User: The target is a serine/threonine protein kinase from Nocardia stercoris, possibly just one domain of it.

Target sequence: MAAAGPAEASTAWGAASVCGSGYWPLDQHSLGISTVYLAYNGSTDCVVNWLDTAHEGQRTFLGADVETAALRQDDYDFYYHYAGPVRLNAPGQCIYWGGMVGTDANHLSGNWQSGASHCN

Starting minibinder: MTLEEKVELAKRYLRELEEMPPEERLEAARKYAEILQELSESGGSAEEFIYYNEYARKVREYIAEGEAAQ

Here is the predicted structure of the unmutated complex.
Amino acid sequence: MAAAGPAEASTAWGAASVCGSGYWPLDQHSLGISTVYLAYNGSTDCVVNWLDTAHEGQRTFLGADVETAALRQDDYDFYYHYAGPVRLNAPGQCIYWGGMVGTDANHLSGNWQSGASHCN
Amino acid sequence: MTLEEKVELAKRYLRELEEMPPEERLEAARKYAEILQELSESGGSAEEFIYYNEYARKVREYIAEGEAAQ
């Protein structure tokens, strides 16, 4: 069972709050200038990609995604704080979650997607 | 590696997984997925990253299938 990283603890719960009532943080992955957060409420997985403190407030291309083998939800555009929330209810299925960050859609400085996760 | 080269590599891995004996697939898929994961963190465009990851995800599905069969 992986613990949330200490440097982003307040933002991990911020991301869970953005996902909605009853969500708690499960995992996260840094993209350098932003961090992708995975949260869960007991039935639905949710992803938010949040800029670090140094870049928050600066207009930045950000993306968040969550998908199964068959379905995908994503949100990518220019934002000042975070991309998402994006959500999937995928009982009994593995999810793949991730995000992207850059100066625009053609110049990403970070991108990542997980391996098979949360296969319940 | 360019995005095109990454996509062609992922497609080659998928063909190899389909053609190899089923009992070899789980170990090979784990190796292939590790390589593709390391490559996925390079820069590029959002559209290309999403397209590449579709193929990489298909390789990872062999891992899920093999582990469920154990």

Expert: All structures and binding outcomes here are computer predictions, not measurements.

User: The binder's Phe49, in helix 3, rests against target Met100, Asn111 and Trp112. Should I expect p.Phe49Met to boost binding?

Expert: No, expect a decline, so Phe49 stays. The candidate cannot be placed reliably on the target. A flexible chain may be a poor substitute for a flat ring here.

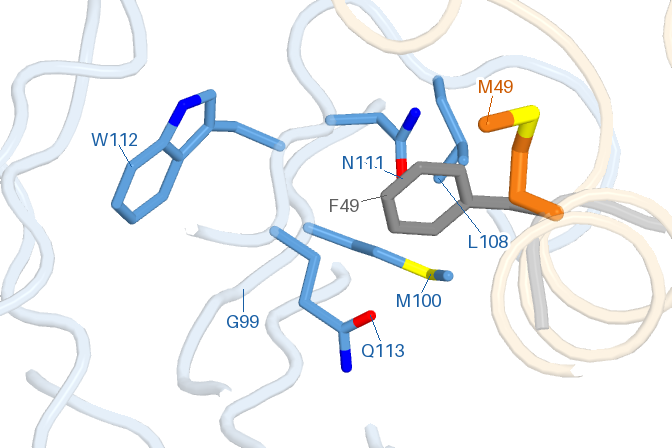
The p.Phe49Met change near target Met100, Asn111 and Trp112, with the old side chain gray, the new one orange and target residues blue. The close-ups each come from a single predicted structure, whose polar contacts are dashed; a bond that most other predictions lack is treated as absent in the text.

User: Binder Ala46, also in helix 3, touches target Phe61 and Met100 and shares a backbone hydrogen bond with Ala105. Is p.Ala46Lys + p.Phe49Leu worth synthesizing for tighter binding?

Expert: No, it is predicted to bind worse, and its placement is uncertain. Either a charge on a nonpolar patch or the missing ring could be responsible.

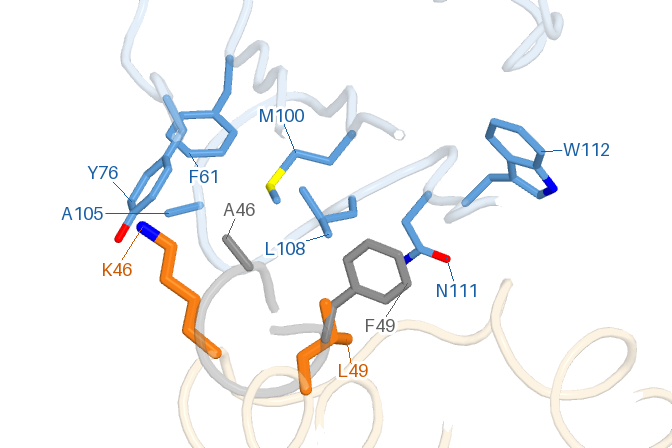
The p.Ala46Lys + p.Phe49Leu candidate laid onto the earlier pose, near target Phe61, Met100 and Trp112.

User: How does p.Ala46Leu, at that same Phe61 and Met100 patch, affect recognition of the target?

Expert: Predicted recognition improves, making this the best design so far. Leu46 keeps alanine's contacts and adds packing against target Tyr76 and Ala105, which may explain the gain, though binder Ile50 loses Met100.

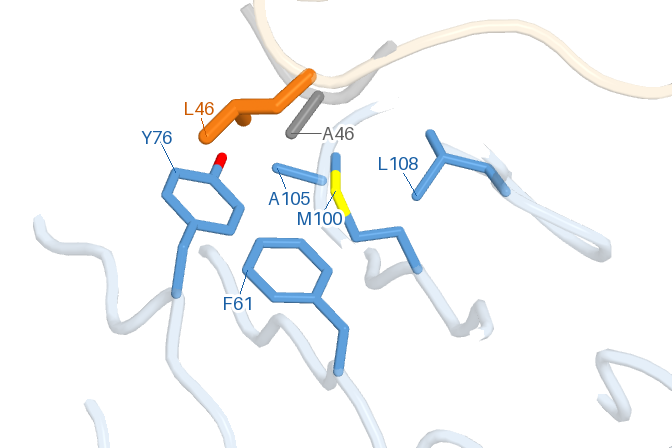
The p.Ala46Leu change near target Phe61, Tyr76, Met100 and Ala105.

User: With Leu46 touching those four target residues, is binding enhanced by p.Leu46Tyr?

Expert: No, it is predicted to be greatly diminished, so Leu46 stays. No dependable binding arrangement emerges, perhaps because the rigid ring is too bulky.

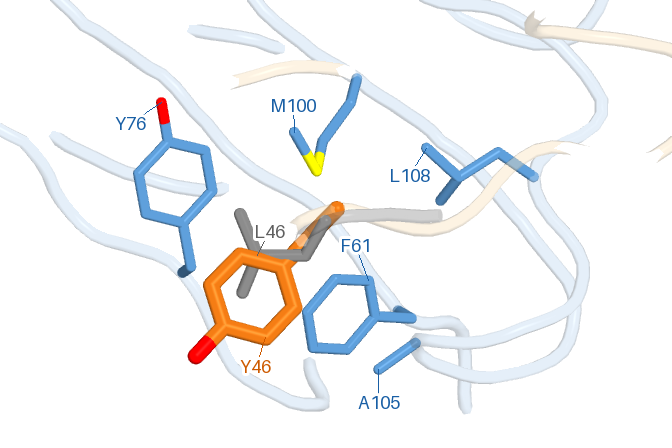
The p.Leu46Tyr change near target Phe61, Tyr76 and Met100.

User: Binder Tyr55, in helix 3, has no consistent target contact. Would p.Tyr55Glu bind more weakly or more strongly than the best design so far?

Expert: More strongly, the prediction says, and Glu55 is kept. It makes no consistent contact either, but in helix 2, binder Gln37, Ser40 and Glu41 gain hydrogen bonds to target Ser114, Asn111 and Gln113, respectively. The effect seems indirect.

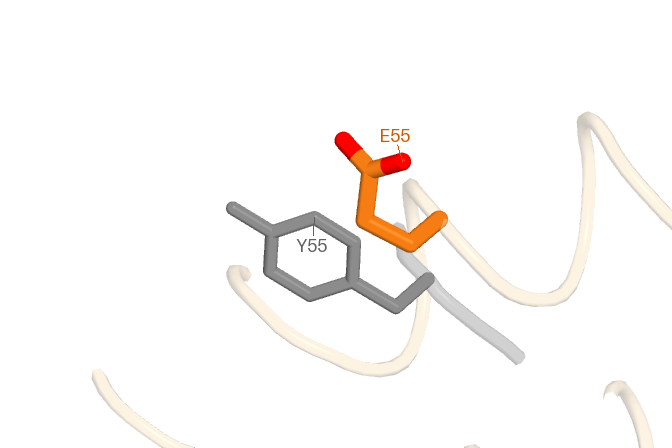
The p.Tyr55Glu change, with no target residue close enough to draw.

User: Binder Glu61, late in helix 3, grazes target Ala69 and Ala70. Would p.Glu61Gln make any difference?

Expert: No, expected binding is about the same, so Glu61 stays. Glutamine only brushes Ala69, and charge apparently matters little at this edge.

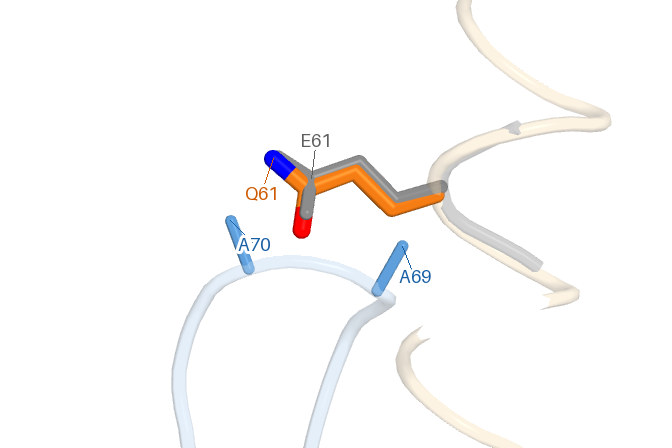
The p.Glu61Gln change near target Ala69 and Ala70.

User: Binder Asn53, midway along helix 3, hydrogen-bonds to target Glu67, Arg72 and Gln113. Should I expect a boost from p.Asn53Arg?

Expert: No, expect a steep decline. Arginine keeps only Gln113 of those partners. It may be too long for the site, or unwelcome beside the positive Arg72.

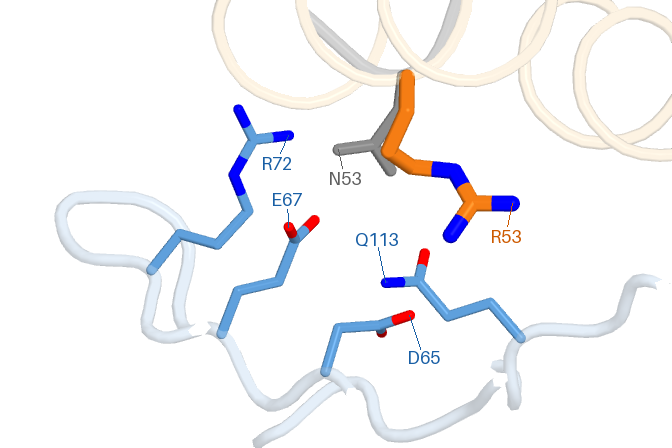
The p.Asn53Arg change near target Glu67, Arg72 and Gln113.

User: Binder Leu46 now lies against target Tyr76 and Met100, with its backbone bonded to Ala105. Is p.Leu46Ala worth synthesizing?

Expert: Likely yes: predicted binding improves, and alanine returns to the best design so far. It touches target Phe61, Met100 and Ala105, while binder Phe49 gains Gly99, Asn111 and Trp112. Leucine helped before Glu55 arrived, but in this background a smaller residue may let the ring seat better.

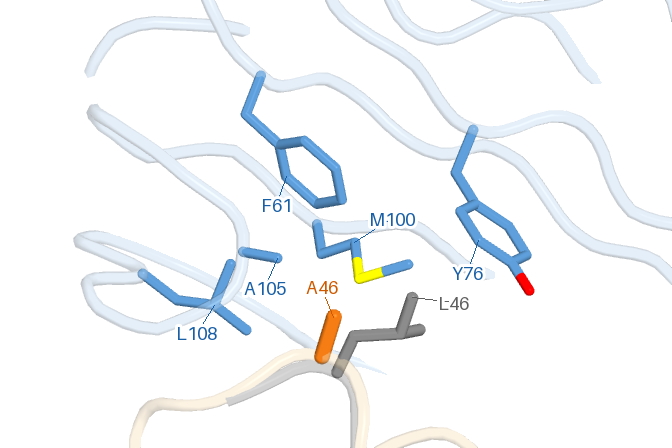
The p.Leu46Ala change near target Phe61, Met100 and Ala105.

User: Binder Tyr52, in helix 3, has no lasting target contact, and Glu61 still skims target Ala69 and Ala70. What does p.Tyr52Phe + p.Glu61Gln do to recognition?

Expert: Predicted recognition improves, and both changes carry forward. Phe52 also lacks a lasting contact, while Gln61 settles against Ala69. Binder Arg57 gains target Thr68, and binder Arg60 hydrogen-bonds to Gln113. Gln61 alone was neutral in an earlier background, so neither change can take sole credit.

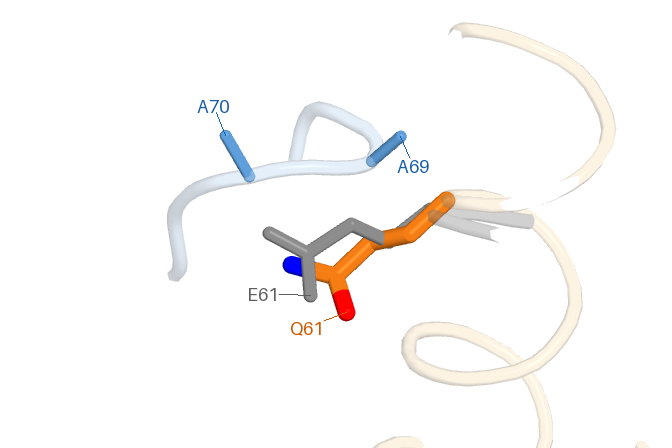
The p.Glu61Gln change near target Ala69 and Ala70.

User: Binder Glu41 touches target Trp112 and hydrogen-bonds to the Gln113 backbone, while binder Ala64, in helix 3, just reaches Ala69. Does p.Glu41Leu + p.Ala64Met enhance binding?

Expert: No, modelled binding is diminished, and neither is kept. Leu41 contacts Asn111 and Trp112, and Met64 contacts Ala69, but position 41 and binder Arg60 lose their hydrogen bonds to Gln113. The added packing may not repay that loss.

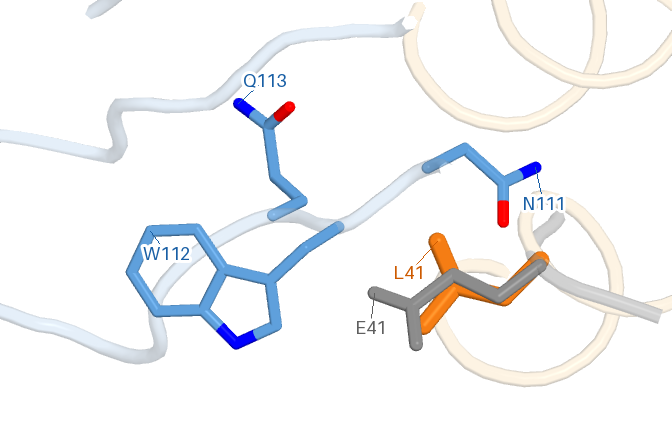
The p.Glu41Leu change near target Asn111, Trp112 and Gln113.

User: Binder Phe49 now meets target Gly99, Met100, Asn111, Trp112 and Gln113. Would p.Phe49Gln bind more weakly or more strongly?

Expert: Far more weakly, by prediction, with no trustworthy placement. Like methionine, glutamine lacks the flat ring this surface seems to favor.

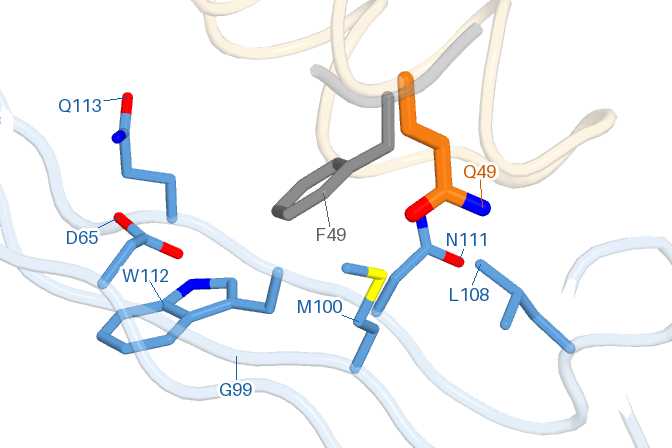
The p.Phe49Gln candidate laid onto the earlier pose, near target Met100, Asn111 and Trp112.

User: Binder Ala46 sits against target Phe61, Met100 and Ala105. Would p.Ala46Glu alter binding?

Expert: Yes, it is expected to be much weaker, and the docking is uncertain. Burying a negative charge among nonpolar groups is probably costly.

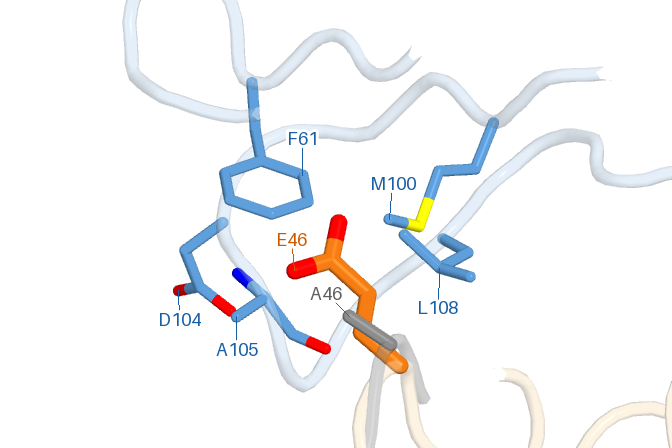
The p.Ala46Glu candidate laid onto the earlier pose, near target Phe61, Met100 and Ala105.

User: Binder Asn53 now hydrogen-bonds only to target Arg72. Should I expect p.Asn53Arg to help in this background?

Expert: No, expect a decline. Arginine forms salt bridges with target Asp65 and Asp74 but sits near the like-charged Arg72, and binder Phe49 and Arg57 lose some contacts. Repulsion and crowding may outweigh the new attractions.

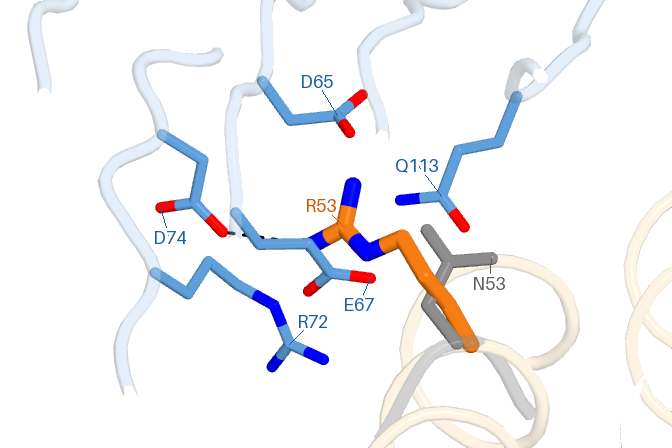
The p.Asn53Arg change near target Asp65, Arg72 and Asp74.

User: Given binder Phe49's contacts around target Met100 and Trp112, is p.Phe49His worth synthesizing?

Expert: Probably not; predicted binding is about unchanged, so Phe49 stays. Histidine lies against target Met100, Asn111 and Trp112 and hydrogen-bonds to Asn111. That suggests an aromatic ring is what counts, even a polar one.

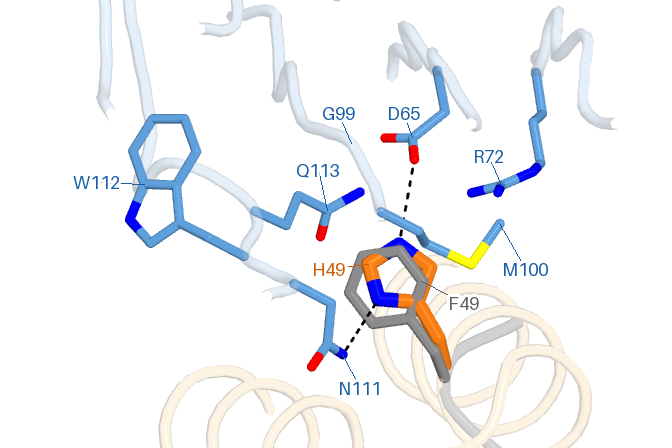
The p.Phe49His change near target Met100, Asn111 and Trp112.

User: Binder Gln37 hydrogen-bonds to the backbone of target Gln113 and Ser114. How does p.Gln37Ile affect recognition?

Expert: It looks essentially the same in the predictions, and Gln37 stays. Isoleucine rests against Gln113, so packing can apparently stand in for those bonds.

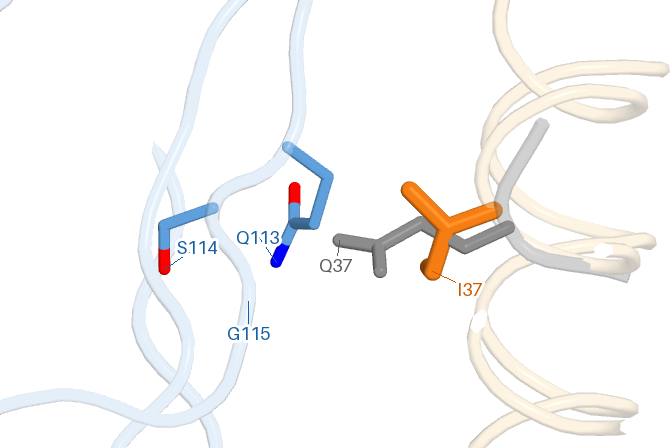
The p.Gln37Ile change near target Gln113 and Ser114.

User: Binder Asn53 bonds to target Arg72. Binder Arg57, a turn further along, lies across target Glu67, Thr68 and Ala69 and hydrogen-bonds to the Ala69 and Ala70 backbone. Does p.Asn53His + p.Arg57Lys enhance binding?

Expert: No, predicted binding falls sharply, and no reliable arrangement appears. Lysine keeps the charge but may not reproduce arginine's hydrogen bonds, while histidine may crowd its site. Their effects cannot be separated.

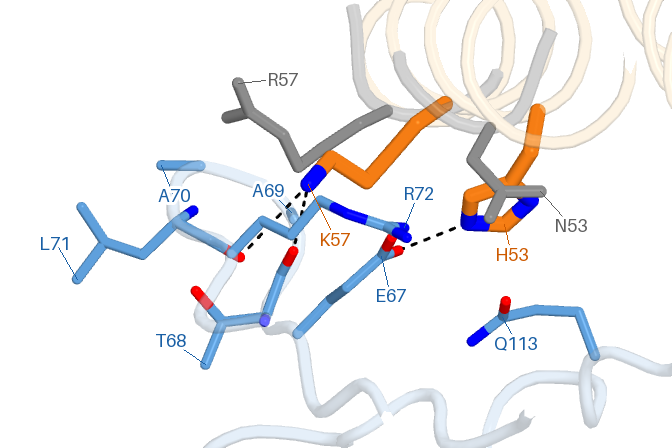
The p.Asn53His + p.Arg57Lys changes near target Glu67, Ala69, Ala70 and Arg72.

User: Binder Ile50, in helix 3, touches target Tyr76 and Met100, and Arg57 holds the Ala69 and Ala70 loop. Is p.Ile50Phe + p.Arg57Leu weaker or stronger?

Expert: Much weaker, by prediction, and its position on the target is unresolved. Leucine's side chain cannot hydrogen-bond to the loop, and phenylalanine may be too large; either could be the cause.

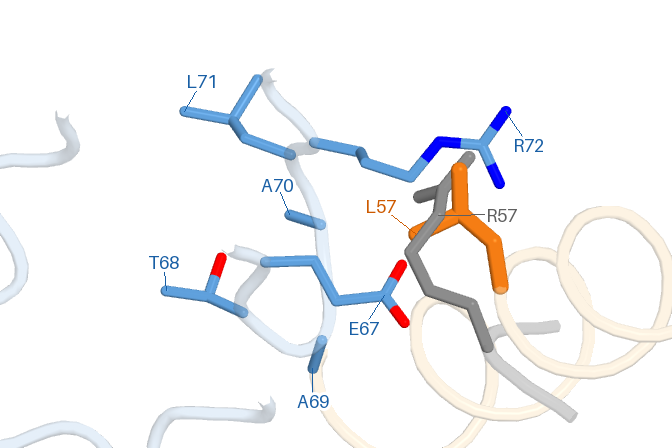
The p.Arg57Leu change near target Glu67, Ala69 and Ala70.

User: Binder Ala46 still touches target Phe61, Met100 and Ala105. Would p.Ala46Leu make a difference now?

Expert: Yes, expected binding is far weaker. Leucine reaches target Tyr76 but misses Phe61, and binder Phe49 loses Gly99, Asn111 and Trp112. This mirrors the return to alanine, suggesting that in designs carrying Glu55, leucine unseats the ring.

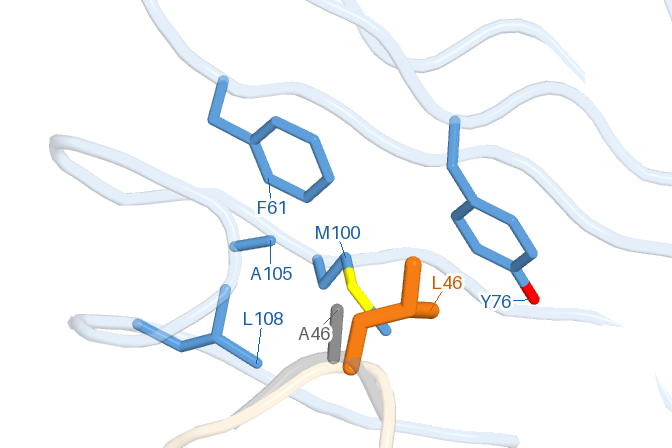
The p.Ala46Leu change near target Phe61, Tyr76 and Met100.

User: With binder Gln37 bonded to the target's Gln113 and Ser114 backbone, should I expect p.Gln37Glu to boost binding?

Expert: No, expect a decline. Glutamate touches Gln113 but makes neither hydrogen bond. Since isoleucine is tolerated without them, the negative charge is the likelier problem.

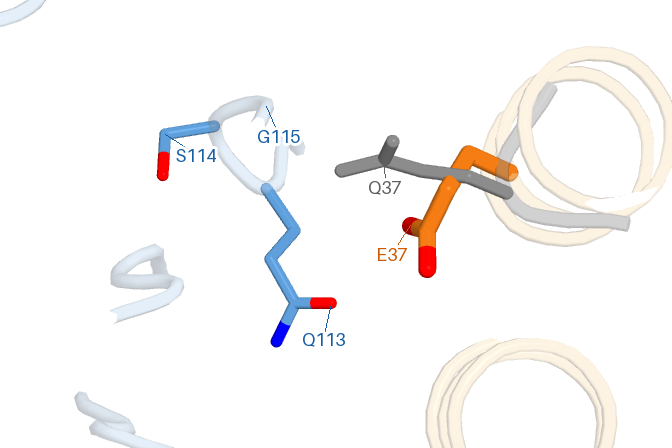
The p.Gln37Glu change near target Gln113 and Ser114.

User: Which design is best overall?

Expert: The one carrying p.Tyr52Phe + p.Tyr55Glu + p.Glu61Gln. It has a confidently modelled interface and is predicted to bind far better than the start.

Its sequence is: MTLEEKVELAKRYLRELEEMPPEERLEAARKYAEILQELSESGGSAEEFIYFNEEARKVRQYIAEGEAAQ

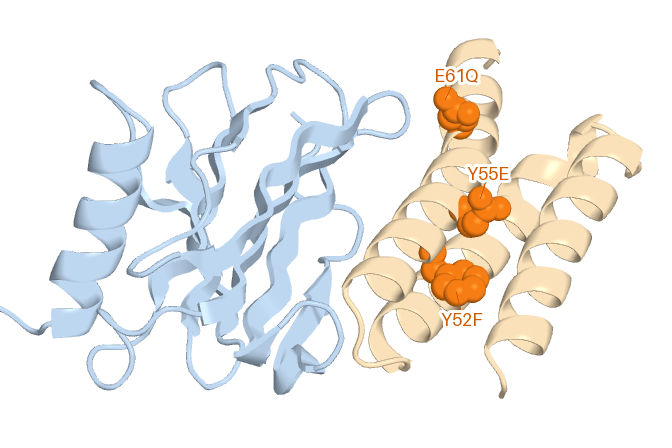
The final complex, with the target pale blue, the binder pale orange and side chains that differ from the start as orange spheres.

User: What does this target want from a binder?

Expert: The predictions favor an interface carried mainly by helix 3. Binder position 49 does best with an aromatic ring, phenylalanine or histidine, against target Met100, Asn111 and Trp112. Position 46 favors alanine beside target Phe61; leucine helps only in the starting background. The best design also retains Ile50 against target Tyr76 and Met100, Asn53 bonded to target Arg72, and Arg57 bonded to the target's Ala69 and Ala70 loop, though replacements at 50 and 57 appear only in paired changes.

In helix 2, binder Glu41 bonds to target Gln113, and position 37 accepts glutamine or isoleucine. Residues outside the interface can matter too, as Glu55 suggests. The predictions argue against tyrosine or a charge at 46, flexible chains at 49, arginine at 53 and glutamate at 37.